Nanobody design review: a bacterial DUF2007 domain-containing protein

The target was a bacterial DUF2007 domain-containing protein, possibly a single domain of it, and the binder was a nanobody. All structures and outcomes here are model predictions, and none has been tested experimentally.

Target sequence: MVKIREYKSRKAADKASSYLMSKGIPAVIKGYVRVPKGLEHLKDNIVELSVPEHLYNKALEHLSQYESRLESERNQ

Starting nanobody: QVQLVESGGGLVQAGDSLTLSCAASGRTSSIYAVGWFRQHPGKEREFVASITWIGGNTYYADSVKGRFTISRDDVKNMVYLQMNSLKPEDTAVYYCAAQVAYDSVRRAENYDYWGQGTQVTVSS

The predicted pose of the binder on its target:
């Protein structure tokens, strides 16, 4: 499994994961807390999306198309 | 964890072309997108263009479409903004910025790392 994206919300990660699964690509979501060096009071919750290494390029193609469509929708 | 340095700004005449460069260093493998923003005197930063690090999708503000082209060199970790047909209205400080977590590429608040900026001045 290799990381393909980070998200700041679980909801965004879940939507991307569901999209990849609809394309036959299994995905794993894992949550982390990221603390900026020397700024522990500014911790961020990060959600990582990972896919099998051998499917990385296919997943990237699908995600890039999905993300481009979302950007179009946000401009409407 | 990501450092960005802009270069290529300067004083040009209306109608001229100029290329801005953004050198990225540090944990560049974590970058989702690199964007250019500009700030006119007394105004908020506005989106100019963005390119995704992997996949190479590009996005442009309506005010620059057809005149500006964003590109990247993934071997050198460089992002370029080719600015053609420059107008006095393009006069601003131009900032390079990097976004790590996926979100809209058009909003400055989604960018985690920023360069110091480079001045572009277009005289009539």
């Amino acid at each position: 499994m290799v990381k393909i994206r980070e998200y700041k919300s679980r909801k965004a990660a879940d939507k991307a994961s569901s999209y990849l699964m609809s394309k036959g690509i299994p995905a794993v979501i894992k949550g982390y807390v990221r603390v900026p060096k020397g700024l522990e009071h500014l911790k961020d919750n990060i959600v990582e999306l990972s896919v099998p290494e051998h499917l990385y390029n296919k997943a990237l193609e699908h995600l890039s198309q999905y993300e481009s469509r979302l950007e179009s929708e946000r401009n409407q | 964890q990501v450092q960005l340095v802009e270069s290529g700004g300067g004083l040009v005449q209306a109608g001229d072309s100029l290329t801005l460069s953004c050198a990225a260093s540090g944990r560049t493998s974590s970058i989702y997108a690199v964007g250019w923003f500009r700030q006119h005197p007394g105004k908020e930063r506005e989106f100019v263009a963005s390119i995704t690090w992997i996949g190479g999708n590009t996005y442009y503000a309506d005010s620059v479409k057809g005149r500006f082209t964003i590109s990247r060199d993934d071997v050198k970790n460089m992002v370029y903004l080719q600015m053609n047909s420059l107008k006095p209205e393009d006069t601003a400080v131009y900032y390079c910025a990097a976004q790590v977590a996926y979100d809209s590429v058009r909003r400055a608040e989604n960018y985690d790392y920023w360069g110091q900026g480079t001045q572009v001045t277009v005289s009539s």

Residues are numbered sequentially along each chain, not by an antibody scheme, and every mutation was in the binder.

The starting design spanned a strand and a helix of the target. In CDR3, A101 lay against target E6, Y7 and K8, while Y102 paired its backbone with target E6, rested on target Y7 and E67, and hydrogen-bonded to target R74. Along the helix, binder S104 and the V105 backbone hydrogen-bonded to target E71, and binder R106 to target N75. Binder D103 and D112 formed salt bridges with target R74 and K8, respectively. In CDR1, Y32 touched target R5 and hydrogen-bonded to target E67. From CDR2, I54, N57 and Y59 met target L60, S64 and E71 in turn.

1. The V100I, D112Y mutant looked like a large step backward in predicted binding, and it could not be placed reliably on the target. Both positions were in CDR3, where V100 had grazed target E6 and R34 and D112 had paired with target K8. Losing the salt bridge or enlarging residue 100 could have been responsible, but the two were not separated. The starting design remained the running best.

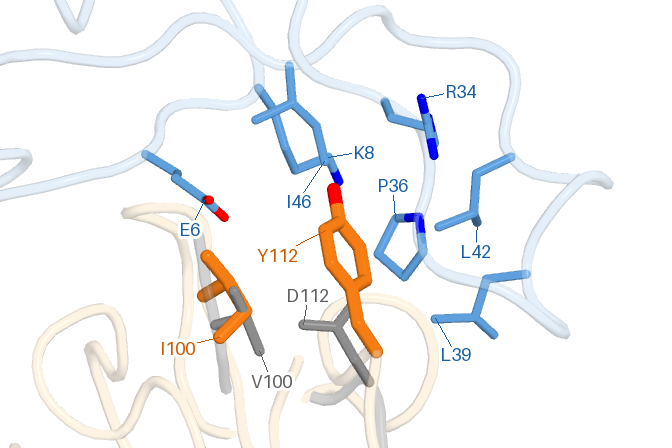
D112Y and V100I near target E6, K8, R34 and L39, with old side chains in gray, new ones in orange and target residues in blue. In every panel, a dashed line is a polar contact in that particular model; the text follows the consensus of the predictions, so the two can differ.

2. With S104Y in place, the binder was predicted to bind better. This CDR3 serine had hydrogen-bonded to target E71 and touched R74. Tyrosine gave up the bond but lay across target L70, E71 and R74, and covering more of the helix plausibly paid for the loss. Binder Y59 also reached target S68, although binder R107 now sat near the like charge of target R74. This mutant became the running best.

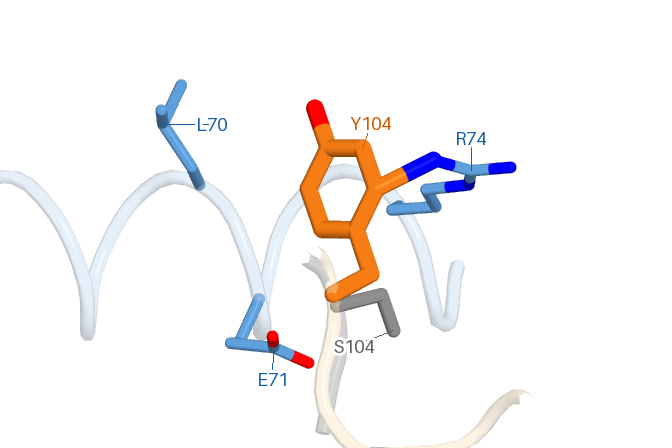
S104Y beside target L70, E71 and R74.

3. Given S29F, the binder was expected to bind worse. Neither side chain at this CDR1 position made steady contact with the target. Elsewhere, binder A101 reached target I46 and binder N110 gained a backbone hydrogen bond to target K8, while binder Y32 stopped resting against target E67. Any cost was probably indirect, and the contacts did not clearly explain it. The mutation was dropped.

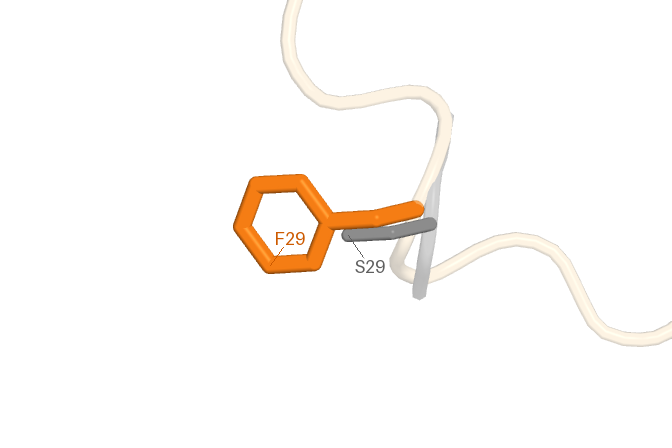
S29F, with the old binder laid onto the new pose and no target residue close enough to be drawn.

4. Under G55H, the modelled hold on the target was far weaker, with no dependable binding position. G55 in CDR2 had only brushed target L60 and S64. Histidine may have been too bulky so near the helix, or the loop may have needed a backbone shape that glycine adopts easily. Glycine stayed.

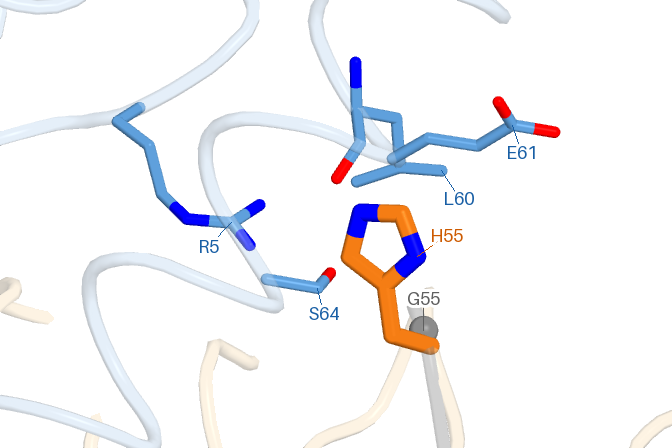
G55H near target R5, L60, E61 and S64, with the mutant laid onto the earlier design's pose.

5. Predicted engagement by the R106F, R107L, N110L mutant waned sharply, and its placement became uncertain. In CDR3, R106 had rested against target N75, R107 had been near target R74, and N110 had skimmed target K8. Removing the like-charge pairing might have been expected to help, but making this polar stretch hydrophobic perhaps disturbed the loop. No single mutation could be blamed, and none was kept.

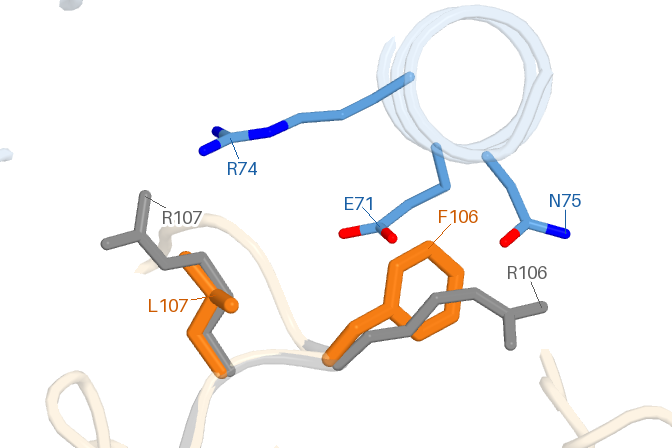
R106F and R107L near target E71, R74 and N75, with the mutant laid onto the earlier design's pose.

6. Bearing R106E, the binder was predicted to bind far less strongly and had no settled place on the target. The arginine's contact had been with target N75, but target E71 lay nearby and may have repelled a glutamate. Together with the previous mutant, this suggested that a long, positive side chain suited the position. R106 was retained.

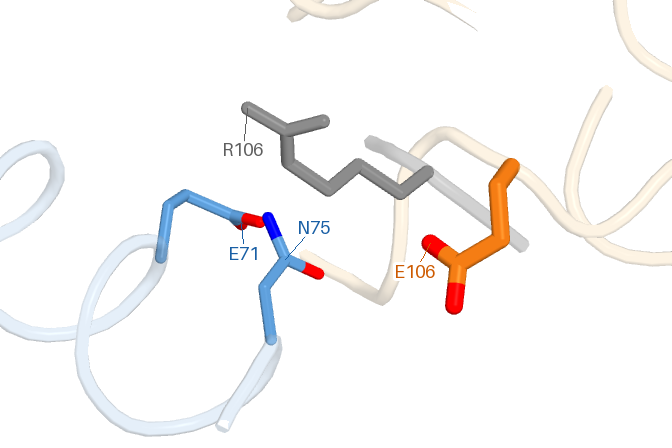
R106E beside target E71 and N75.

7. The N57L mutant looked like a step backward in computed binding. N57 in CDR2 had hydrogen-bonded to the backbone of target S64. Leucine still touched that residue but had no polar group with which to make the bond, and binder Y59 lost its contact with target S68. Nonpolar contact was apparently a poor substitute at this spot, so asparagine stayed.

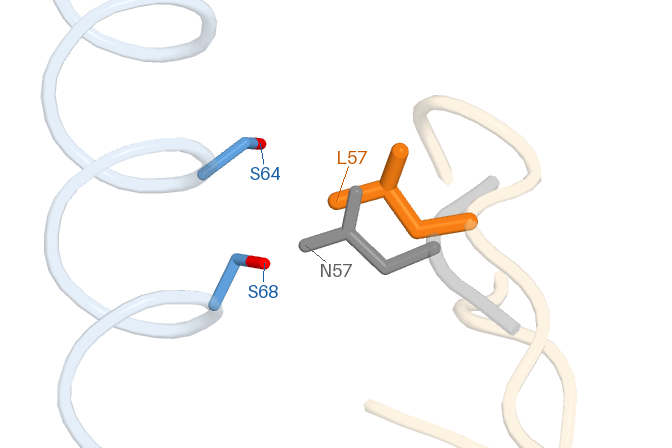
N57L beside target S64 and S68.

8. With A101V, Y102F and Y104S in place, predicted binding was far worse and no trustworthy complex emerged. These mutations changed the center of CDR3, where A101 had fitted against target E6, Y7 and K8, Y102 had joined the strand and touched target E67, and Y104 had covered the helix. Valine branches close to the backbone and may have crowded the strand, though this mutant alone could not show that. All three were discarded.

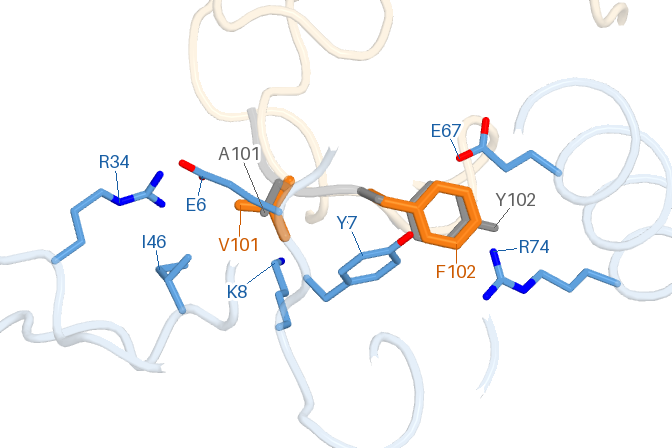
Y102F and A101V among target E6, Y7, K8, I46, E67 and R74.

9. Given A101L, Y102F and Y104S, the binder was expected to bind worse than the running best, and it was set aside. L101 kept target E6 and K8 but traded Y7 for I46. F102 preserved the backbone pairing and ring contacts and added target L70, while S104 exchanged broad helix contact for a hydrogen bond to target E71. Binder D103 gained a salt bridge with target K8 and binder R107 left target R74, but binder Y32 lost its hydrogen bond to target E67. Only residue 101 differed from the previous mutant, so in this setting leucine was tolerated better than valine, perhaps because it branches farther from the backbone.

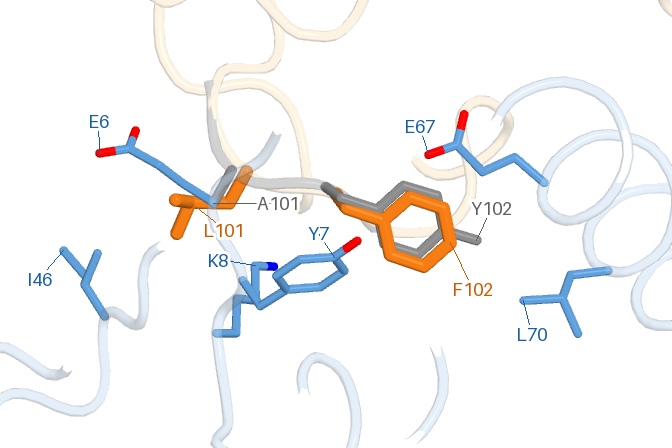
Y102F and A101L among target E6, Y7, K8, I46, E67 and L70.

10. Under Y104E, the target was predicted to be held far more weakly, and the binder's position was unresolved. Tyrosine had covered target L70, E71 and R74. Glutamate might have paired with target R74, but it also brought a negative charge beside target E71. That repulsion would explain why neutral serine and tyrosine could both be accommodated here when glutamate was not. The mutation was rejected.

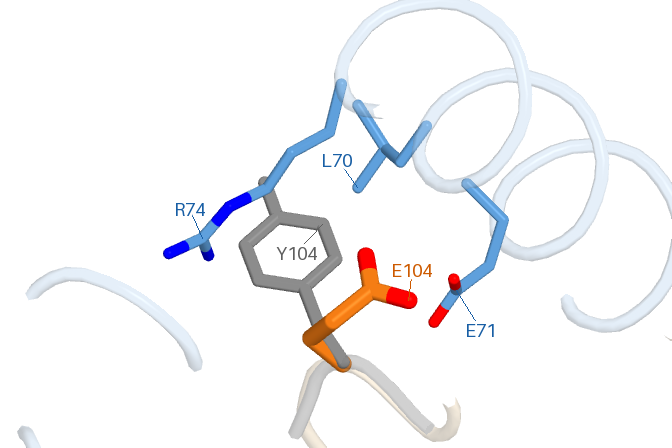
Y104E near target L70, E71 and R74, with the mutant laid onto the earlier design's pose.

11. Modelled engagement by the Y32H, Y104S, R107L mutant fell steeply, leaving no credible placement. Binder Y32 had touched target R5 and hydrogen-bonded to E67, and the shorter histidine may not have spanned that gap. The other mutations removed the ring lying on the helix and the positive charge near target R74. Their shares of the loss were unknown, and the running best stood.

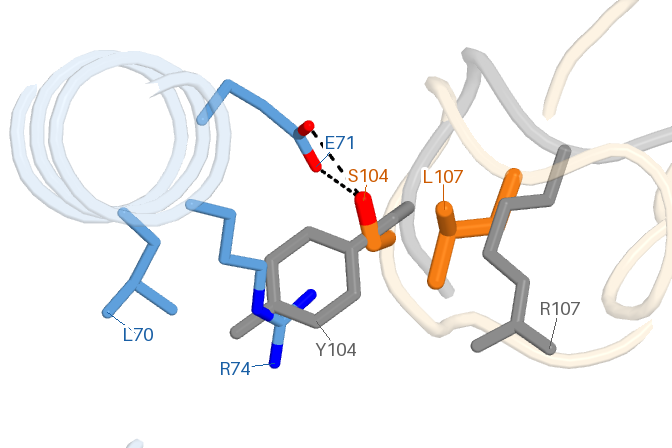
Y104S and R107L beside target L70, E71 and R74.

12. Bearing R27M and Q99L, the binder was predicted to bind more strongly. Neither R27 in CDR1 nor Q99 in CDR3 had made steady target contact. M27 made none either, and L99 only grazed target K8. The gains lay elsewhere: binder I54 and N110 formed backbone hydrogen bonds to target R5 and K8, respectively, and binder N57 settled against target S64. The pair may have improved how the loops sat, though neither could be credited alone. Both were carried into the new running best.

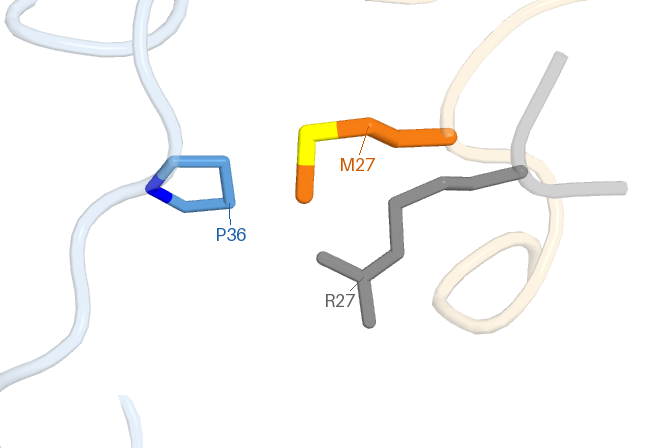
R27M near target P36.

13. The Y102N mutant looked like a major setback in predicted binding and could not be docked with confidence. Y102 had paired backbone to backbone with target E6 while its ring lay against target Y7 and E67. Asparagine could in principle keep the pairing but could not fill the space between strand and helix. Phenylalanine had preserved those contacts in mutant 9, which also pointed to the ring as the important feature. Tyrosine was kept.

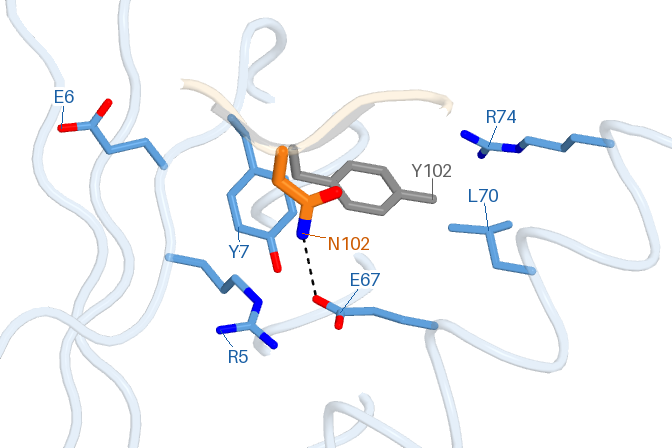
Y102N among target E6, Y7, E67, L70 and R74.

14. With A101E in place, the binder was computed to bind far worse, without a reliable position. Alanine had fitted closely against target E6, Y7 and K8. Glutamate added both bulk and a negative charge near target E6, and either could have disrupted the fit. Since the valine and leucine mutants had also lost ground, albeit with other mutations present, a small side chain seemed preferable. A101 stayed.

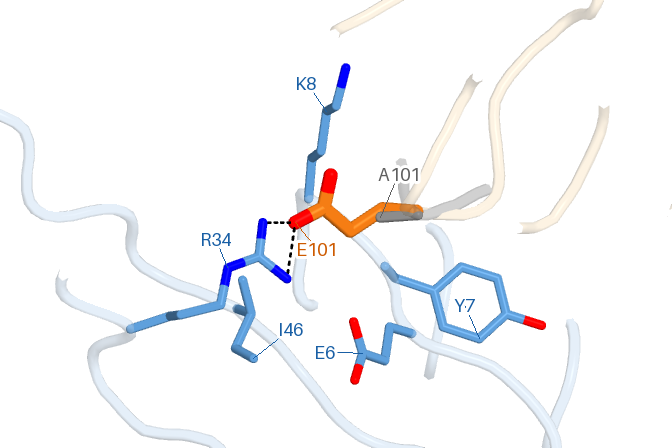
A101E beside target E6, Y7, K8, R34 and I46.

15. Given V105L, the binder was expected to bind far worse. Like valine, leucine at this CDR3 position touched target E71 and bonded to it through the backbone. In CDR2, Y59 gained a hydrogen bond to target S68, but I54 lost its backbone bond to target R5 and N57 no longer lay against target S64. The longer side chain may have shifted the binder, although these modest changes did not explain so large a drop. Valine was retained.

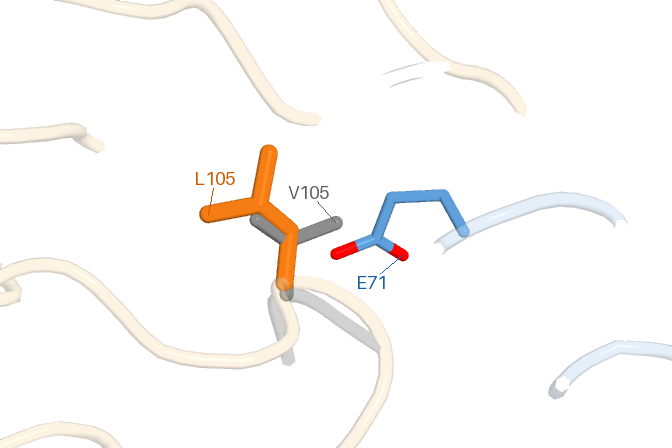
V105L beside target E71.

16. Under Y32W, Y102V and Y113E, the predicted hold was far weaker and the complex was poorly defined. Binder Y32 and Y102 had both met target E67, and Y113 in CDR3 had rested on target L39. The mutant enlarged the first ring, removed the second and put a charge in place of the third. Losing the ring at 102 was a plausible cause, given mutant 13, but it was not isolated. None was adopted.

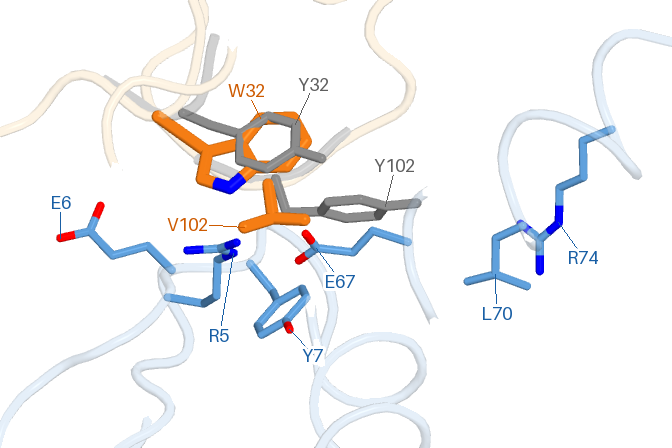
Y102V and Y32W among target R5, E6, Y7, E67 and R74.

17. Predicted engagement by the S29F, Y104S, N110E mutant dropped heavily, and no convincing placement was found. Binder S29 had made no steady contact, Y104 had lain against target E71 and R74, and N110 had formed a backbone hydrogen bond to target K8. A glutamate near that lysine might have seemed attractive, but it did not rescue a combination that included the previously unfavorable S29F. The running best was unchanged.

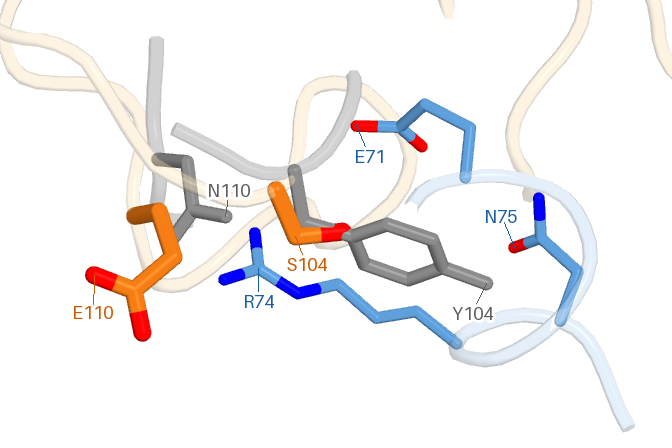
Y104S and N110E, with target E71, R74 and N75 drawn.

18. Bearing T52V, Y104S and D112Y, the binder was predicted to bind more strongly. T52 in CDR2 had made no steady contact, whereas V52 lightly touched target R5. S104 regained the hydrogen bond to target E71 and still touched R74. Y112 gave up the salt bridge with target K8 but hydrogen-bonded to the backbone of target K37 and lay against G38. Binder D103 now paired with target K8, perhaps making the aspartate at 112 dispensable. Binder S29 gained a hydrogen bond to target K3, while binder N110 lost its bond to target K8. Y104S and D112Y had both appeared in losing mutants, so their value probably depended on context. All three entered the running best as a set.

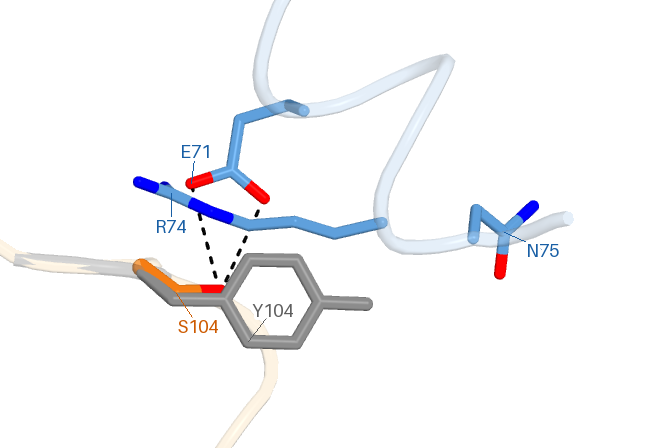
Y104S beside target E71, R74 and N75.

19. The V52E mutant looked like a large step backward in predicted binding, with no well-supported position on the target. Valine had only skimmed target R5, so a salt bridge from glutamate was conceivable. Threonine and valine, which were both accommodated, are compact and uncharged, suggesting that a longer, charged side chain did not fit at this point in CDR2. Valine stayed.

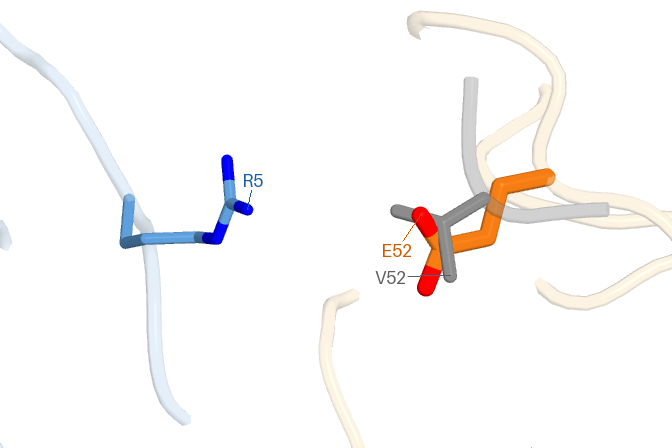
V52E beside target R5.

The best design overall was mutant 18, which carried R27M, T52V, Q99L and D112Y relative to the start, with residue 104 back at serine. It was predicted to bind far better than the starting design, and its interface was modelled with confidence.

Final nanobody: QVQLVESGGGLVQAGDSLTLSCAASGMTSSIYAVGWFRQHPGKEREFVASIVWIGGNTYYADSVKGRFTISRDDVKNMVYLQMNSLKPEDTAVYYCAALVAYDSVRRAENYYYWGQGTQVTVSS

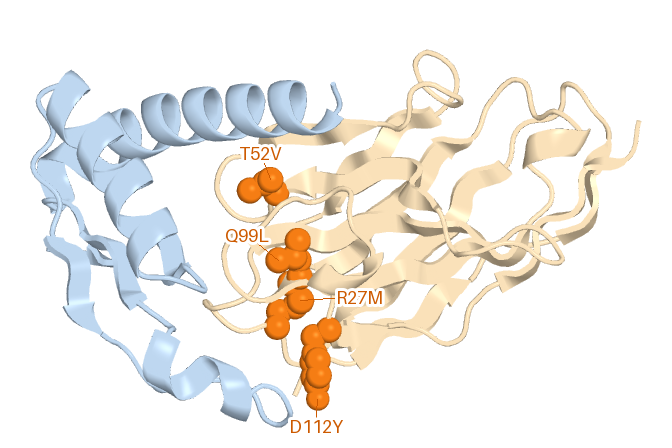
The whole final complex, with the target in pale blue, the binder in pale orange and side chains that differ from the start as orange spheres.

For this target, the predictions favored a binder that spans the strand at R5 to Y7 and the helix from L60 to N75. At the center they favored a small residue at binder position 101 and an aromatic ring at 102, ideally tyrosine, with its backbone paired to target E6. Binder Y32 hydrogen-bonding to target E67 also appeared worth keeping. Along the helix, they favored glycine at binder 55, asparagine at 57 for the backbone of target S64, neutral serine or tyrosine at 104, valine at 105 and arginine at 106. Target K8 had an aspartate partner in both the starting and final designs, and with binder D103 in that role, tyrosine at 112 could lie on the target loop at K37 and G38.

The predictions disfavored glutamate at binder 52, 101, 104 and 106, even where a basic target residue was close. They also disfavored added bulk at 29, 55 and 105, leucine at 57 and loss of the ring at 102. The later gains came from combinations that left A101 and Y102 intact, so the predictions favored keeping M27 with L99, and V52 with S104 and Y112.